Interviewer: The target is N-(5'-phosphoribosyl)anthranilate isomerase from Alphaproteobacteria, possibly just one domain of it: MTIKIKICGLSSQEQIEMVRVSGAEICGFIFAEPSPRRIEPEYAEKNFFSKAASDIQRVAVFVDADSNYIERCVASVNANIIQLHGDETIDRCVEIKNSFGLPIIKAFGISSELDLASSERYCDVVDYFLFDAKPDIGLYKQRGGLNKTFDWSILENWKGGDYYLSGGLNENNINDAIKFSSASVIDVSSGVENEPGLKDREKIKNFVKLTRMAYERKND

The starting design is a 92-residue minibinder: MSEEEKKEKILFLGKTLEEQEEYIKSKGFNLKQLAFLIRMAMRKAELLKNGVIEGVSEEEVEAFIEWVMNFLKRNFSSEDIKKALKEALKER

This is the structural model for those sequences.
Amino acid sequence: MTIKIKICGLSSQEQIEMVRVSGAEICGFIFAEPSPRRIEPEYAEKNFFSKAASDIQRVAVFVDADSNYIERCVASVNANIIQLHGDETIDRCVEIKNSFGLPIIKAFGISSELDLASSERYCDVVDYFLFDAKPDIGLYKQRGGLNKTFDWSILENWKGGDYYLSGGLNENNINDAIKFSSASVIDVSSGVENEPGLKDREKIKNFVKLTRMAYERKND
Amino acid sequence: MSEEEKKEKILFLGKTLEEQEEYIKSKGFNLKQLAFLIRMAMRKAELLKNGVIEGVSEEEVEAFIEWVMNFLKRNFSSEDIKKALKEALKER
Repeated sequence: MTIKIKICGLSSQEQIEMVRVSGAEICGFIFAEPSPRRIEPEYAEKNFFSKAASDIQRVAVFVDADSNYIERCVASVNANIIQLHGDETIDRCVEIKNSFGLPIIKAFGISSELDLASSERYCDVVDYFLFDAKPDIGLYKQRGGLNKTFDWSILENWKGGDYYLSGGLNENNINDAIKFSSASVIDVSSGVENEPGLKDREKIKNFVKLTRMAYERKND
Repeated sequence: MSEEEKKEKILFLGKTLEEQEEYIKSKGFNLKQLAFLIRMAMRKAELLKNGVIEGVSEEEVEAFIEWVMNFLKRNFSSEDIKKALKEALKER
């Protein structure tokens, strides 16, 4: 058994194929503003096809979206997982689960143990947690191309089940991310791009290889 | 590899039809969730029939529709299917 890898922010069928060839298991599609990786459901519906191998999981990513929009976007990319990356409440997560019956990832920005503790309330509602870096308060930082990590030791005492680790991951820090966390899934976006939204085939391949090697070393 | 093993299959919510049936059976879907599945199946069938999704024969489209109908009959009562269909067709 090996660690799973999610490549997020895909915007073309070519990029989906890059993920499949690399051996990563999960594709992410962003339907939220502001993101340089955001796609339109009408475009995806025509281009991100239904006749494909089922070994790739497809995640539709939202920020505080309404249910009609979620439904349309899920249809457009044949998603089998919904990721909620906004301020969705527990009641909203329940509502979405009752509406669609799909697994839910709830994402949280982490800068302290308080952030982690506050996420624990979701344990009985969501299927997976995703822990991402939190923007600095009072500082403007450009998203997309400005990688940000957080202190992974914060996750040391997490008891809420399996989680995705996200935020600023790349080939230079993945060894430490694996060493100092217990993530079930590694989630990367800008770390495998040449420019925001432009995935690099070789960076994806190298990132997957390095992640697998780091995991194998940790578990030897 | 055989030619059949190389053929891509029609996906429904990211899964083959067989995988999707297993998933739904394992979860036990309520009325809203069943209505959602019906809406997704209707949308998929429409896209397939109108040629929006290339590389799909008329025979494959008909097989998909037949699978949906048979899946519903295998897994849900006719009363639940009628309720879910009514719910699925409500204006939103």

Where does it sit?

Designer: Its first helix lies along the target's loop around S50 to S54. Its second crosses a patch that includes the target's E71 and F100, with charged partners at the edges. All structures and outcomes here are computed rather than measured, and a change in binding means a change in how a structure predictor rates the interface.

Interviewer: What does F36W+G55Q do?

Designer: The modelled interface deteriorates sharply, leaving no reliable pose. In the binder's second helix, F36 had rested against the target's E71, F100 and L102, while loop residue G55 made a backbone hydrogen bond to the target's K51. Tryptophan may be too bulky, or the loop may need glycine's flexibility. The starting sequence remains the working design.

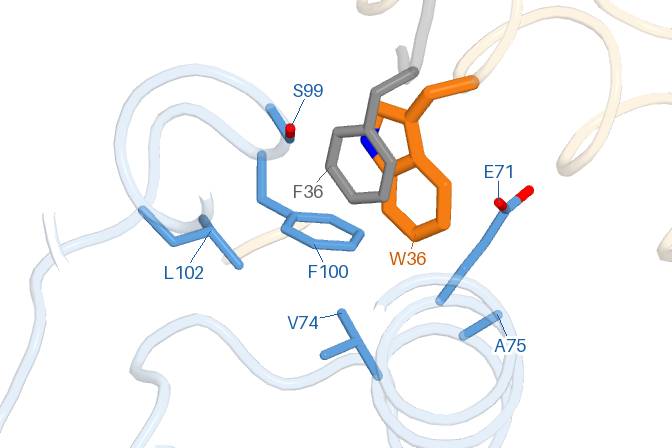
F36W beside the target's E71, F100 and L102, with the old side chain gray, the new one orange and target residues blue. Each close-up shows one of several predicted models, with close polar atoms joined by dashes; the text counts only contacts that most of the models share.

Interviewer: And Y23R+K44Q?

Designer: It is predicted to bind better and becomes the working design. In the first helix, R23 keeps the tyrosine's hydrogen bond to the target's G101 backbone but gives up packing on P103. In the second, Q44 lies against the target's F49, whereas the lysine hydrogen-bonded to N78. The backbone of binder L11 also gains a bond to N78. Neither swap can be credited alone.

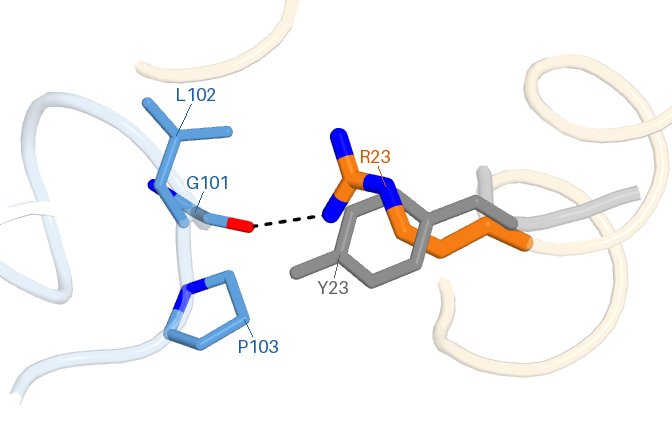
Y23R with the target's G101, L102 and P103.

Interviewer: How does A45V+E91K compare?

Designer: Predicted affinity is about the same, so neither swap is kept. Binder position 45, in the second helix, and position 91, in the tail, make no lasting target contact before or after, which may be why.

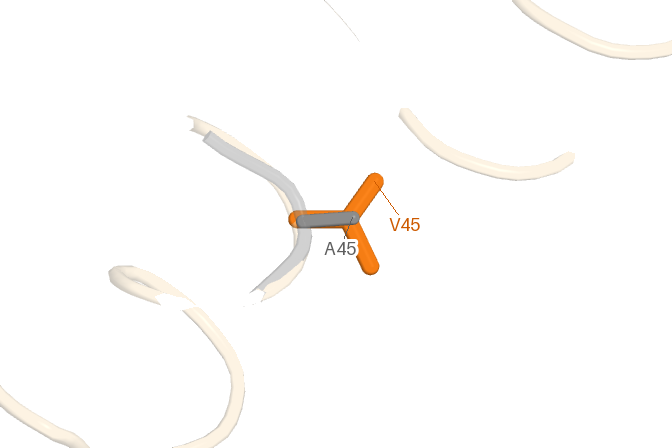
A45V, with no target residue near enough to draw.

Interviewer: What about L47I?

Designer: It scores level with the working design and isn't adopted. Leucine, in the binder's second helix, leans on the target's E45, and isoleucine touches F49 as well. Either branched hydrophobic shape seems to fit.

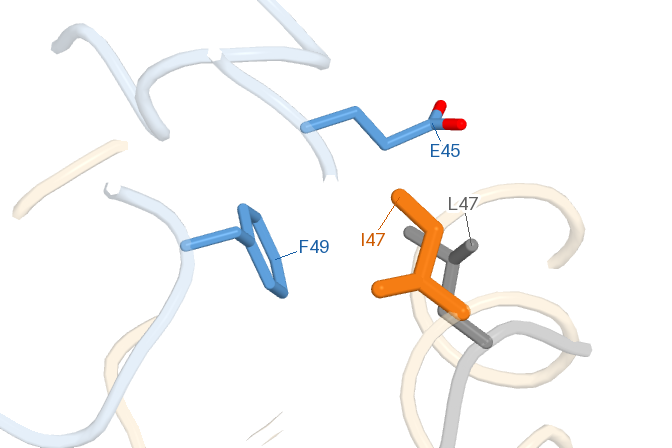
L47I next to the target's E45 and F49.

Interviewer: What happens with F36I+M40K?

Designer: This scores far below the working design, and the prediction can't place the binder with confidence. F36 had covered the target's E71, F100 and L102, and M40, a helical turn away, lay on E71 and A75. Shrinking one side chain and charging the other plausibly spoils a shared greasy surface. Both are dropped.

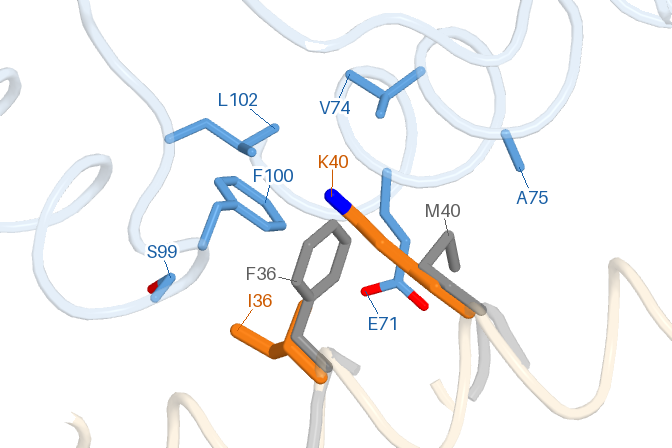
F36I+M40K laid onto the earlier design's pose, near the target's E71, A75, F100 and L102.

Interviewer: And the step with E8F+M40F?

Designer: Predicted affinity is much lower, so the working design stands. In the first helix, E8 had touched the target's K51 and A52, while F8 finds no steady partner. F40 keeps the target's A75 but trades E71 for N78. A rigid ring may fit less well than flexible methionine, though the two swaps can't be separated.

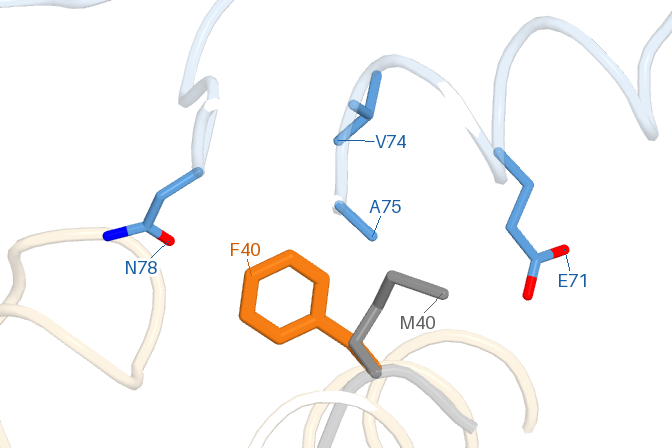
M40F among the target's E71, V74, A75 and N78.

Interviewer: What comes of T16V+E91K?

Designer: The modelled interface improves, and both swaps join the working design. In the first helix, threonine only grazed the target's S54. Now the pose shifts and valine sits against N78, with binder K9 and F12 gaining the target's F49 and E8 bonding to the A52 backbone. Replacing a hydroxyl with a methyl may favor this seating. K91 still has no steady contact, so valine is the likelier cause, but it isn't tested alone.

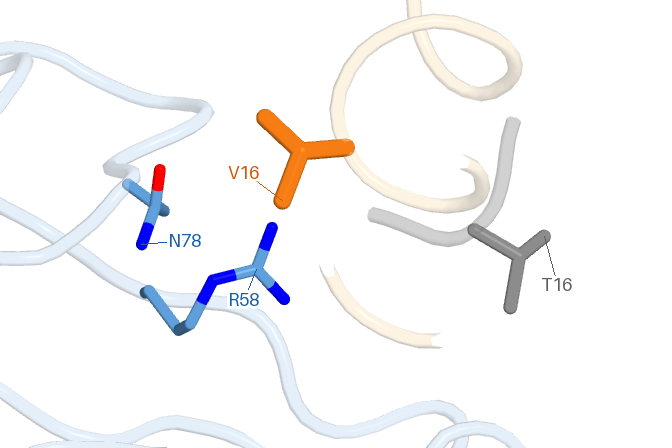
T16V near the target's R58 and N78, with the old binder laid onto the new pose.

Interviewer: How does E8M+K9M fare?

Designer: It is predicted to bind far worse and is discarded. M8 loses the glutamate's hydrogen bond to the target's A52 backbone and merely brushes S54, while M9 stays on F49. Binder K15 also lets go of A52. Two greasy replacements for charged residues may unsettle the first helix.

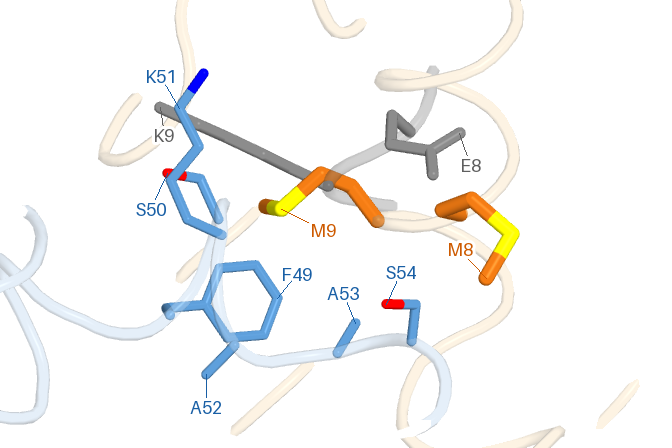
E8M+K9M along the target's loop from F49 to S54.

Interviewer: What does E21A do?

Designer: Predicted affinity is higher, and the swap enters the working design. This first-helix position has no steady target contact in either form, so the effect looks indirect, perhaps through alanine's preference for helices. Binder Q20 gains a hydrogen bond to the target's F100 backbone, I24 meets G101 and K32 meets S99, although R23 loses its bond to G101.

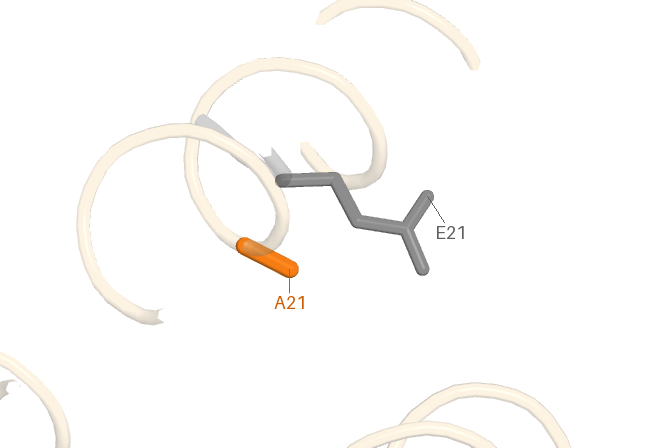
E21A, with no target residue within drawing range.

Interviewer: And L13R+Q33Y?

Designer: That pair scores well below the working design, a large drop, and isn't kept. In the first helix, L13 hardly reached the target, whereas R13 bonds to its E45 backbone and touches F49. In the second, Y33 spreads over the target's N98 to G101 but loses the glutamine's hydrogen bonds to the K97 and N98 backbone. An amide suits exposed backbone, so that loss may outweigh the added packing, though R13 could be responsible too.

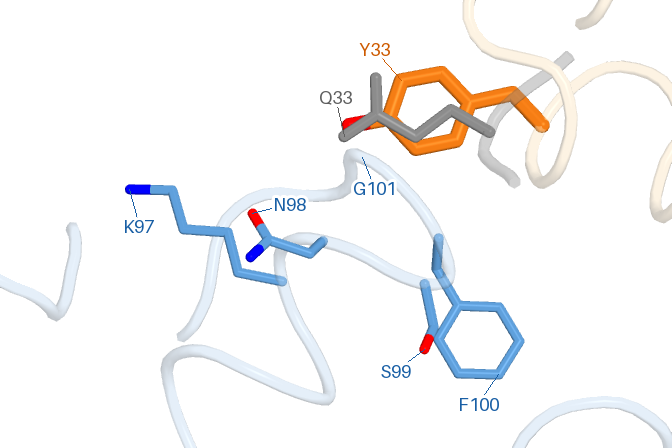
Q33Y against the target's K97 to G101.

Interviewer: What about F36G+R92Y?

Designer: The modelled interface deteriorates badly, with no dependable pose, and the working design is unchanged. Glycine removes the ring that lay on the target's E71, V74 and F100, and tends to weaken a helix. At the binder's last residue, tyrosine can't reproduce the salt bridge to the target's E71 made by R92, which also hydrogen-bonded to N68.

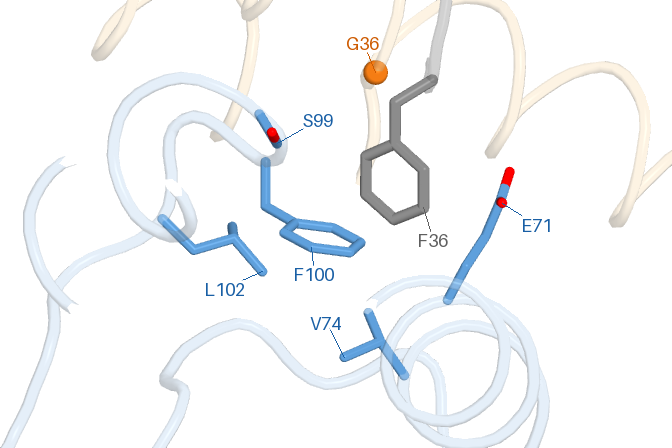
F36G facing the target's E71, V74 and F100.

Interviewer: How does K9A+K86E turn out?

Designer: Predicted binding is essentially unchanged, and neither swap is carried forward. A9 leaves the target's F49 and only skims S50, while position 86, in the fourth helix, has no steady contact either way. Binder Q44 and L47 pick up F49, which may compensate.

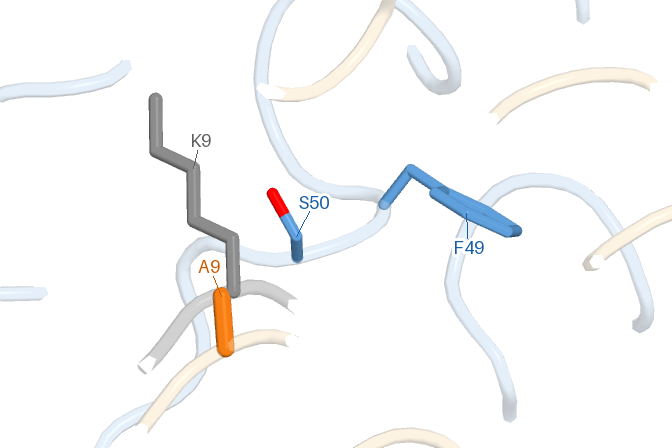
K9A near the target's F49 and S50.

Interviewer: And F12L?

Designer: It is predicted to bind worse, so phenylalanine stays. From the first helix, that ring nestles among the target's F49, S50, A52, R58 and N78. Leucine lies on A53 and S54 instead, and binder K9 ends up near the target's like-charged K51. As this is a lone swap, it suggests the spot needs the ring's broad, flat surface.

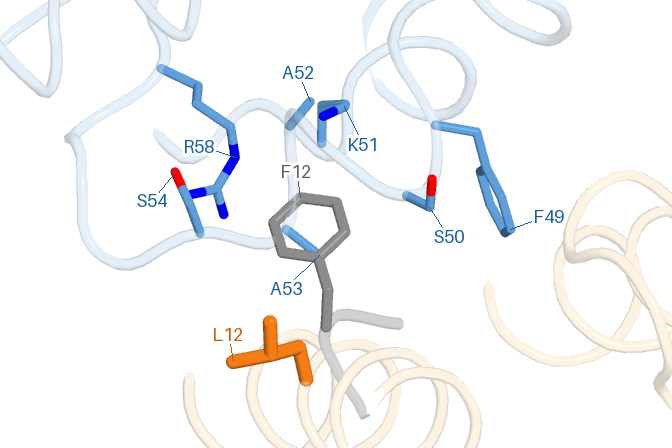
F12L with the target's F49 to S54 and R58.

Interviewer: What is the result of F36I+R92T?

Designer: Predicted affinity is lower, and the pair is set aside. The pose shifts, with I36 holding the target's E71 and F100 but losing V74. T92 forfeits the salt bridge to E71 and scarcely reaches N68. Isoleucine at 36 can therefore support a pose, which hints that M40K contributed to the earlier collapse, though the surrounding sequence differs.

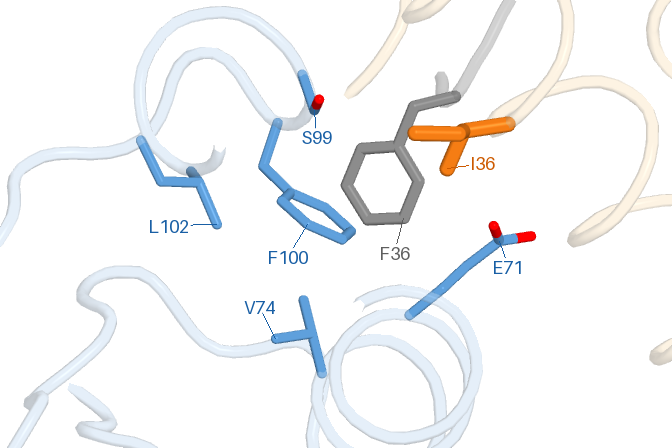
F36I beside the target's E71, V74 and F100.

Interviewer: What does E8S give?

Designer: It scores about even with the working design, which keeps E8. Serine loses the hydrogen bond to the target's A52 backbone and makes no steady contact. That bond appears dispensable, so its loss alone is a poor explanation for the E8M+K9M result.

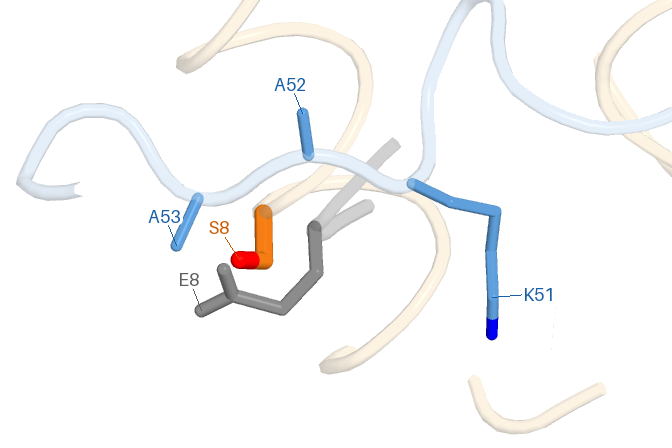
E8S near the target's K51, A52 and A53.

Interviewer: And R43E+R92A?

Designer: The modelled interface deteriorates, and both arginines stay. In the second helix, R43 formed a salt bridge with the target's E45, despite the positive R72 nearby. Glutamate instead puts a negative charge beside E45. A92 abandons the target's N68 and E71. Losing these charge pairings is a plausible cause, but their shares are unknown.

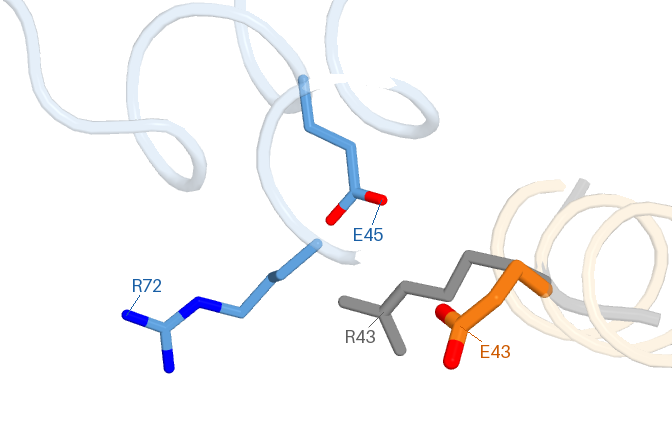
R43E with the target's E45 and R72.

Interviewer: Which design comes out best overall?

Designer: The one carrying T16V+E21A+Y23R+K44Q+E91K. It is predicted to bind far better than the start, with a confidently modelled interface: MSEEEKKEKILFLGKVLEEQAERIKSKGFNLKQLAFLIRMAMRQAELLKNGVIEGVSEEEVEAFIEWVMNFLKRNFSSEDIKKALKEALKKR

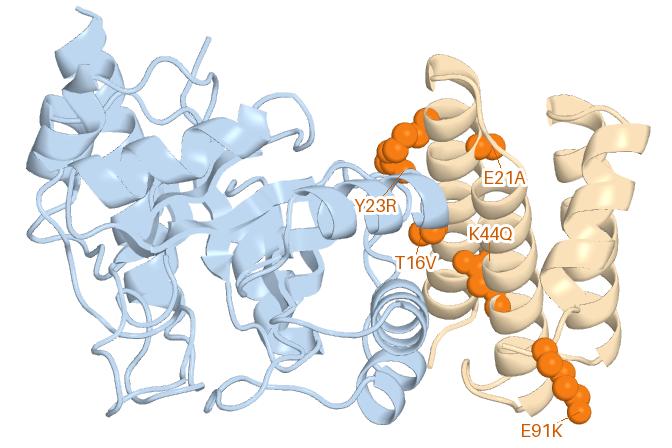
The whole final complex, with the target pale blue, the binder pale orange and side chains that differ from the start as orange spheres.

Interviewer: So what does this target want from a binder?

Designer: The predictions favor an aromatic ring on each of the two contacting helices: F12 against the target's F49, R58 and N78, and F36 against E71, V74 and F100. The evidence is most direct for F12. Every variant replacing F36 scores below its working design, but each carries another swap.

Around those rings, they favor polar side chains that reach exposed target backbone: Q33 to K97 and N98, Q20 to F100, and K15 to A52 and S54. Positive residues match the target's acids, with R39 and R92 at E71, R43 at E45 and K15 at D55. These assignments rest on modelled contacts or paired swaps. The best design also has a small hydrophobic V16 and a hydrogen-bonding Q44 at the target's N78, R23 over L102 and P103, and alanine at 21, away from the interface.

Binder positions 8, 9 and 47 tolerate serine, alanine and isoleucine respectively. The predictions argue against shrinking F12, and more tentatively against replacing F36, putting lysine or phenylalanine at 40, making 8 and 9 both greasy, trading Q33's amide for a ring, or removing the arginines that face the target's glutamates.